# Side-chain swaps in a minibinder against a Fur family regulator

The target is the ferric uptake regulator (Fur family) of Desulfocurvibacter africanus.

Target sequence: MHMTEERDLFGRACREAGLKQTPQRMEVFREILAARDHPTVEALHGRIRERMPSLSLDTVYRTLAAFERCGLVCRVRCASGEARYDQALRPHQHMACTVCGVVTDFSWPEYEAMDLPRCVSEWGQPSVVHLVVEGICQACAAGREEEAKENACVSAD

Starting binder: QKLVEVEVYVRGIPIPISLEINDKDNDDEILFLFRLRLRRILRERRIEFGGSRRINRSFIRAVFRQFLEQYRASQ

Structure prediction before any mutation:
């Protein structure tokens, strides 16, 4: 997305969400749209301060909190450790490898179209629903198989 | 760039939605802006809606279909 198009989209998003538009907030939004690695607050701050040296870590933290509350960004729910963030523009889901920690995006249109069970609406007013997929990725599973082969081969000798 | 005005229904209550839509916007961008506006309206008018309205992905998509159908019909 071109920088002029990003600025226009951000301006409209702020008006719809009831957020004031500032240069600092624009830079945070731009970096989250460009990111592919589900960055932490500290990682985003490090990338932005190259262009805005006076930007504080606290400003990035507060900006992401405001964006998350309004829906401009989403928080990655299947990652352990520090909070990680992703764009909320394109619908998608996350899966995390419990061995290497890599978070991967995927799309599940049928899940996105699914109605919640009646017990949820009878319980109350859900404000958020998260899909969490955690497991062992194929690369890590393959590495464990190679280690098992090597150990078995050594043992048989 | 056009201001698109559509009326959607949530539990039979009409909600006017106005969005600035560019000719270059794809459906994901329109949904993103729509979702931001709808979430804000429902939050601000929570008492009027009895506080029983779900704000989840399937609910938002159902209301968005109403918006998109009216918008596309007007093009």
């Amino acid at each position: 997305m071109h920088m002029t198009e990003e600025r226009d989209l951000f301006g409209r998003a702020c008006r719809e969400a009831g957020l004031k538009q500032t240069p600092q907030r624009m830079e945070v939004f731009r970096e989250i749209l460009a990111a592919r690695d589900h960055p932490t607050v500290e990682a985003l701050h490090g990338r932005i301060r190259e262009r805005m040296p006076s930007l504080s870590l606290d400003t990035v933290y507060r900006t992401l909190a405001a964006f998350e509350r309004c829906g401009l960004v989403c928080r990655v729910r299947c990652a352990s450790g520090e909070a990680r963030y992703d764009q909320a523009l394109r619908p998608h889901q996350h899966m995390a490898c419990t061995v290497c920690g890599v978070v991967t995006d995927f799309s599940w249109p049928e899940y996105e179209a699914m109605d919640l069970p009646r017990c949820v609406s009878e319980w109350g007013q859900p404000s958020v629903v998260h899909l969490v997929v955690e497991g062992i990725c194929q690369a890590c599973a393959a590495g464990r198989e190679e280690e098992a082969k090597e150990n078995a081969c050594v043992s048989a000798d | 760039q056009k201001l698109v005005e559509v009326e959607v229904y949530v539990r039979g209550i009409p909600i006017p939605i106005s969005l600035e839509i560019n000719d270059k916007d794809n459906d994901d961008e329109i949904l993103f802006l729509f979702r931001l506006r709808l979430r804000r309206i429902l939050r601000e008018r929570r008492i009027e809606f009895g506080g029983s309205r779900r704000i989840n992905r399937s609910f938002i998509r159902a209301v968005f279909r109403q918006f998109l159908e009216q918008y596309r019909a007007s093009q």

All structures and effects described here are computed, not measured by experiment.

## 1. I21→D/L33→H

The predicted effect of I21→D/L33→H is that binding gets much weaker. No reliable pose emerges. Binder L33, in the first helix, lies against target L9, R12 and A13, and a polar histidine may fit poorly there. The acid replacing strand residue I21, which only grazes target R12, could also be responsible.

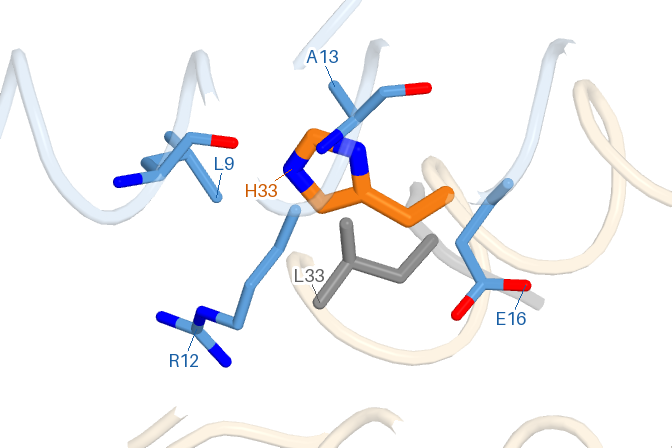
L33→H, overlaid on the earlier pose near target L9, R12, A13 and E16, with the old side chain gray, the new one orange and the target blue. Each close-up shows one of several predicted models, with close polar atoms joined by dashes; a bond that most other predictions lack is treated as absent in the text.

## 2. E20→Y/F32→M/L36→H/S58→R

If E20→Y/F32→M/L36→H/S58→R is introduced, binding is predicted to weaken sharply, and the binder's placement becomes uncertain. Its F32 and L36 normally cover a largely nonpolar patch around target A13 and L72. Binder E20 pairs with target R15, and S58 hydrogen-bonds to target M114 and D115. Any of these could be what the design misses.

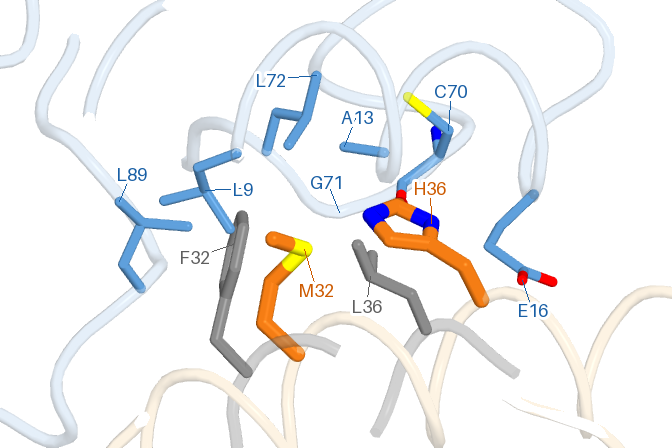
F32→M and L36→H near target A13, E16, L72 and L89.

## 3. E29→L/L33→W/R43→Y/R54→E

Variant E29→L/L33→W/R43→Y/R54→E shows a predicted loss in affinity. Binder W33 keeps the leucine's partners, but L29 no longer rests on target L89, and Y43 finds no lasting contact. In a binder loop, E54 pairs with target R77 while approaching the like-charged E68. The binder's strand also loses its salt bridge to target R15, which may contribute.

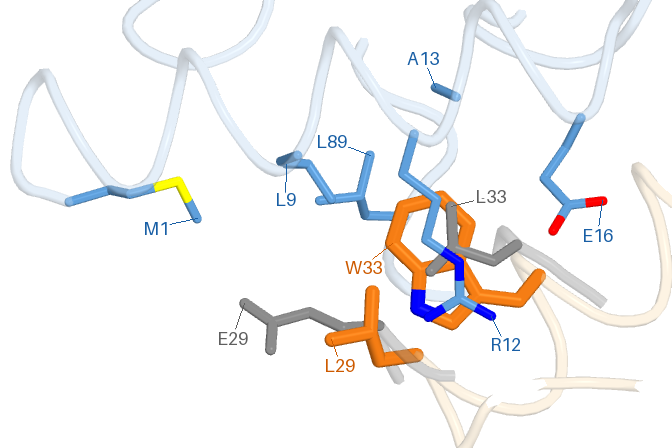
L33→W and E29→L near target L9, R12, A13 and L89.

## 4. R40→Y/Q70→A

R40→Y/Q70→A is expected to make binding neither stronger nor weaker. Binder Y40 covers target A17 and G18 as the arginine did, without its hydrogen bond to the R15 backbone, so that bond appears dispensable. Binder position 70 stays off the interface.

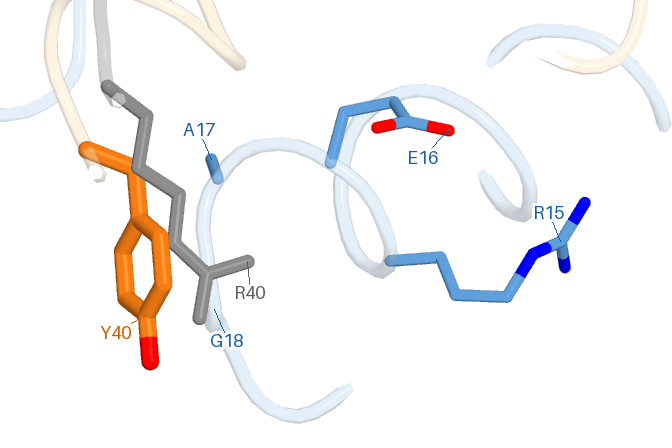
R40→Y beside target R15, E16, A17 and G18.

## 5. I21→D/L33→W/R39→L/R43→Q

With I21→D/L33→W/R39→L/R43→Q, binding is expected to weaken greatly. The complex cannot be modelled with confidence. Binder W33 still docks in design 3, whereas both designs carrying D21 lack a dependable pose. That casts suspicion on the aspartate, though removing binder R39's hydrogen bond to the target R69 backbone may also matter.

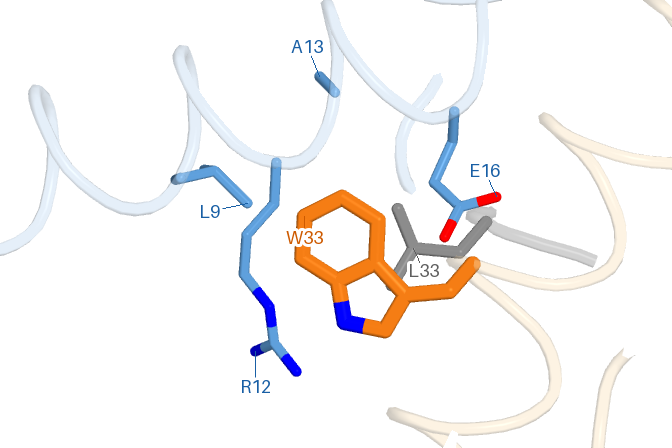
L33→W near target L9, R12, A13 and E16.

## 6. D28→S/R39→L

Variant D28→S/R39→L gives essentially no change in predicted affinity. Binder S28, like the aspartate, only skims the target's L89–P91 loop. Binder L39 cannot bond to the target R69 backbone, but binder R35 and R43 gain backbone hydrogen bonds to target G71 and A17, perhaps compensating.

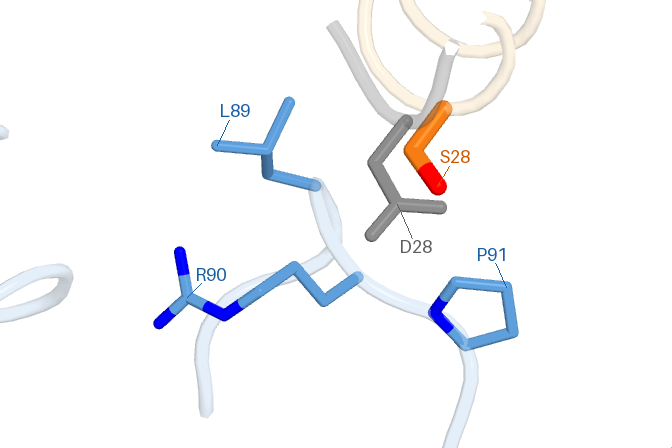
D28→S beside target L89, R90 and P91.

## 7. N22→D/R40→D/G51→T/S52→T

The computed effect of N22→D/R40→D/G51→T/S52→T is that binding gets weaker. Binder D22 trades a hydrogen bond to target D8 for contact with R7. The short, acidic D40 no longer covers target A17 and G18 and sits near E16, a plausible cost. The new loop threonines make little or no contact.

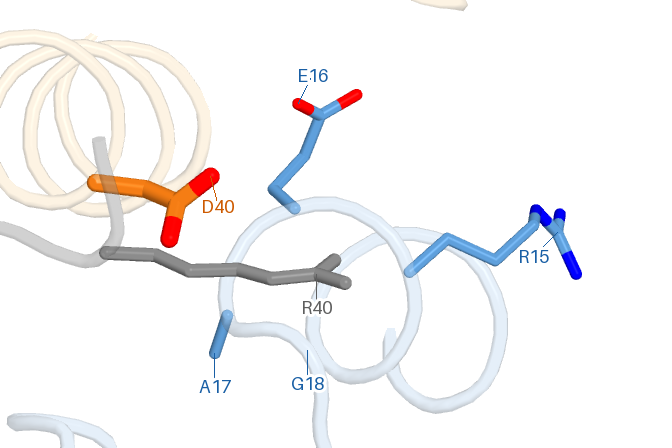
R40→D beside target R15, E16, A17 and G18.

## 8. D28→L/R57→M

If D28→L/R57→M is introduced, modelled binding stays about the same. Binder L28 settles against target R90. In the binder's second helix, M57 gives up the hydrogen bond to target Y111 but lies against P91 and E112, so added packing may offset lost polar contact.

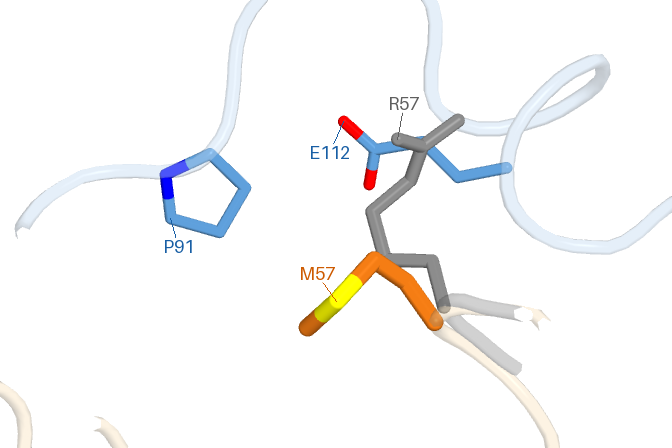
R57→M near target P91 and E112, with the old binder overlaid on the new pose.

## 9. L36→I/R40→Y/R53→S/F59→E

Variant L36→I/R40→Y/R53→S/F59→E shows a predicted gain in affinity and replaces the starting binder as the running best. Binder I36 keeps target A13, E16, G71 and L72 and adds A17, which Y40 also covers. Binder S53 has no steady partner, E59 brushes target P126, and the unchanged R11 gains a bond to the P126 backbone. Branched isoleucine may fit the patch better, but no swap can be credited alone, and Y40 brings no gain in design 4.

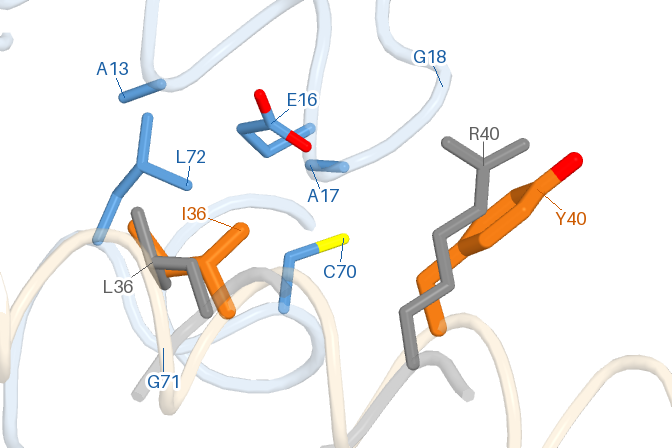
L36→I and R40→Y near target A13, E16, A17, G18, G71 and L72.

## 10. D28→E/E29→T

D28→E/E29→T is predicted to strengthen binding further, and both swaps join the running best. Binder E28 lies against target R90 and P91, which the shorter aspartate hardly reaches. Binder T29 has only light contact with target L9, R12 and L89, while binder R57 gains a salt bridge to target E112. The extra reach at 28 may help, although the two swaps are not separated.

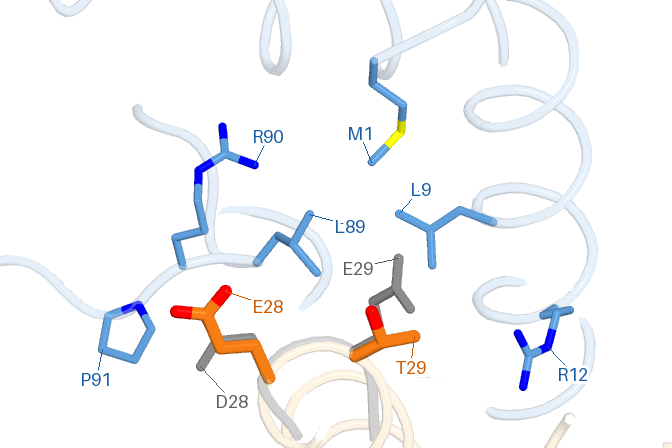
D28→E and E29→T near target L9, R12, L89, R90 and P91.

## 11. S18→A/G51→S

With S18→A/G51→S, binding is expected to stay about level. Binder strand position 18 only grazes target E16 in either form, and loop position 51 has no steady partner. Binder R61 shifts its salt bridge from target E112 to D115 at no evident cost.

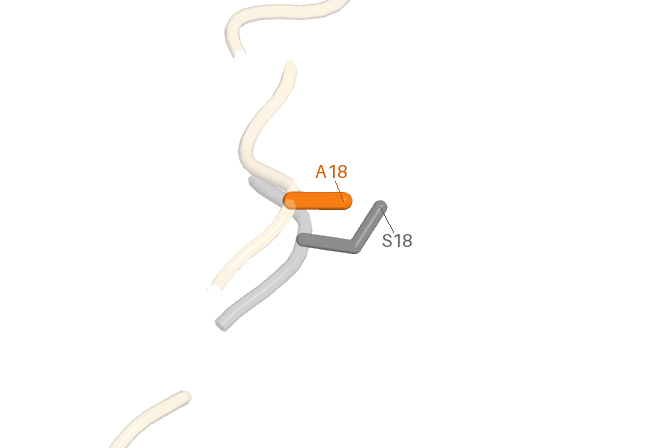
S18→A, with no target residue close enough to be drawn.

## 12. T29→V/F32→Y

Variant T29→V/F32→Y shows a large predicted loss in affinity, with no trustworthy pose. Binder F32 nests among target L9, A13, F29, L72, A88 and L89, where an added hydroxyl probably meets crowding or lacks a partner. The valine, at a lightly engaged position, is a less likely cause but is not excluded.

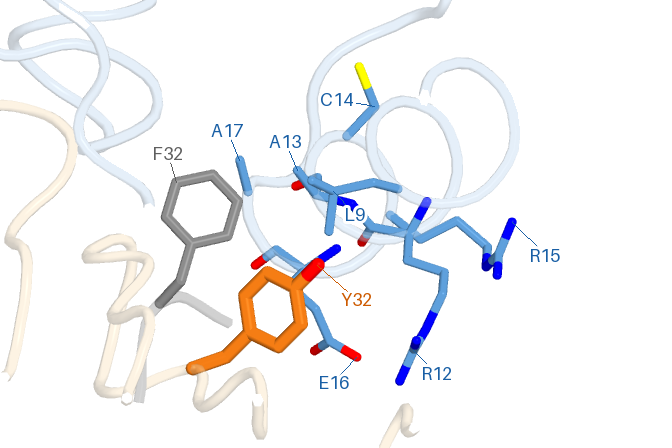
F32→Y, overlaid on the earlier pose near target L9, R12, A13 and E16.

## 13. V4→T/R11→A

The expected effect of V4→T/R11→A is that binding hardly changes. Binder position 4 lies outside the interface. Binder A11 loses the arginine's packing on target Q125 and its bond to the P126 backbone, suggesting that these loop contacts contribute little.

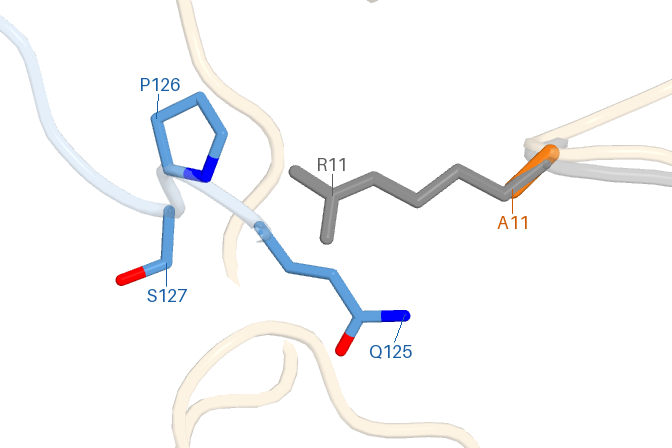
R11→A beside target Q125, P126 and S127.

## 14. R11→M/E28→L

If R11→M/E28→L is introduced, binding is predicted to weaken severely, and no convincing complex forms in the model. The swaps replace binder residues that touch target Q125, P126, R90 and P91. Yet A11 is tolerated in design 13, as is L28 on the starting binder in design 8, so the contacts do not explain this result.

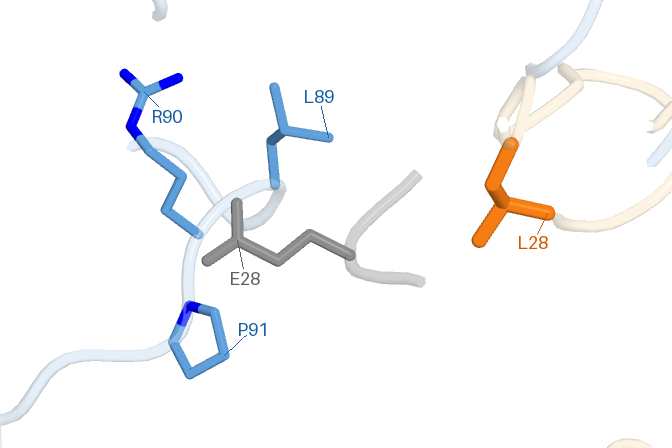
E28→L, overlaid on the earlier pose beside target L89, R90 and P91.

## 15. D25→F/L33→F/R37→I/R61→W

Variant D25→F/L33→F/R37→I/R61→W shows a steep drop in predicted affinity. Binder F33 still lies on target R12 and A13 and also reaches L9. Binder F25, I37 and W61 stay against target R12, E16 and E112, respectively, but none can form the former salt bridge. Losing this charge pairing is a plausible cause.

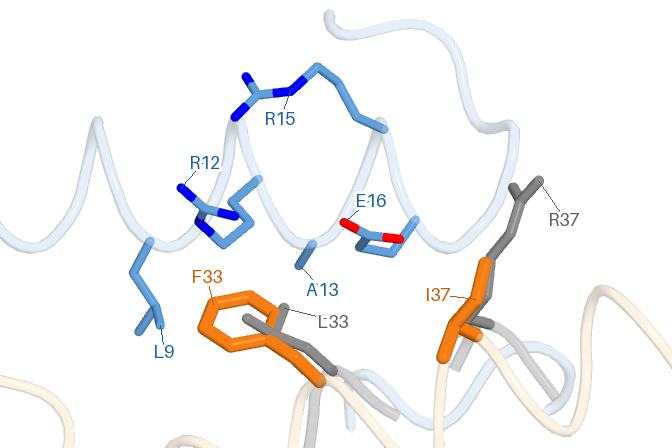
L33→F and R37→I near target L9, R12, A13, R15 and E16.

## 16. N22→R/S52→D/I55→L/Q70→A

N22→R/S52→D/I55→L/Q70→A is predicted to make binding far weaker, leaving the pose unresolved. Binder loop residue N22 lightly touches target D8 and R12, S52 and I55 skim target S127, and Q70 has no steady contact. An arginine near target R12 might be repelled, but such marginal contacts do not account for so large an effect.

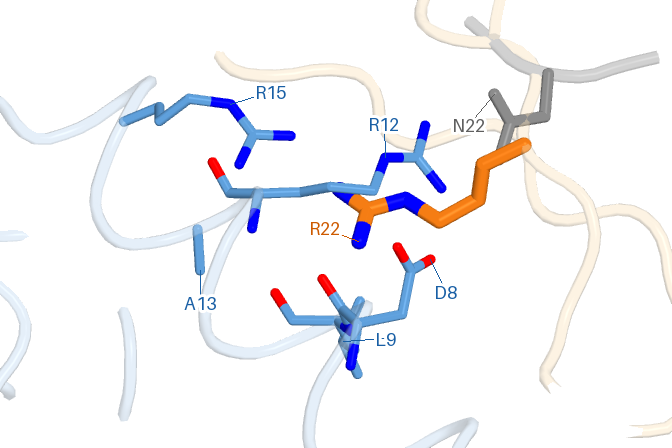
N22→R, overlaid on the earlier pose near target D8, L9, R12, A13 and R15.

## Best design and target preferences

The best overall is design 10, which carries D28→E/E29→T/L36→I/R40→Y/R53→S/F59→E and is predicted to bind better than the starting binder, with a confidently modelled interface.

Final binder: QKLVEVEVYVRGIPIPISLEINDKDNDETILFLFRIRLRYILRERRIEFGGSSRINRSEIRAVFRQFLEQYRASQ

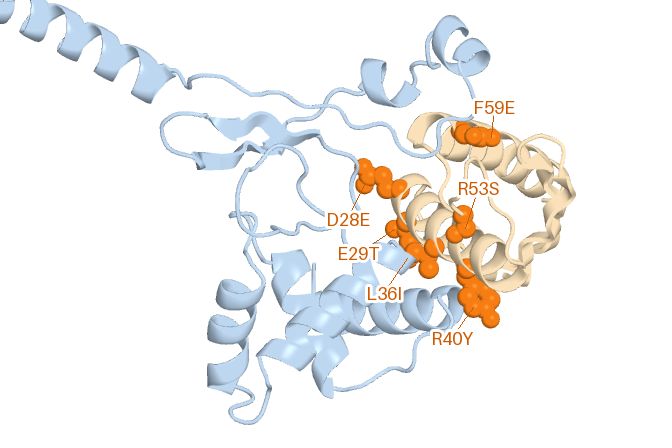
The final complex, with the target pale blue, the binder pale orange and side chains that differ from the start as orange spheres.

The predictions favor a nonpolar core on the binder's first helix: phenylalanine at 32, leucine at 33 and isoleucine at 36, covering the target surface around A13, A17, L72 and L89. Binder position 40 suits a large side chain, tyrosine or arginine, over target A17 and G18. Glutamate at 28, reaching target R90 and P91, is favored together with threonine at 29.

Around this core, the favored design matches the target's charges. Binder E20 and D25 meet target R15 and R12, binder R37 meets target E16, and binder R57 and R61 meet target E112. Binder R11, R39 and R57 each appear replaceable in at least one setting.

The predictions argue against polar groups in the core, aromatic replacements at 33, aspartate at 21 or 40, and stripping several salt bridges at once. Since every design combines swaps, these position-by-position preferences remain inferences.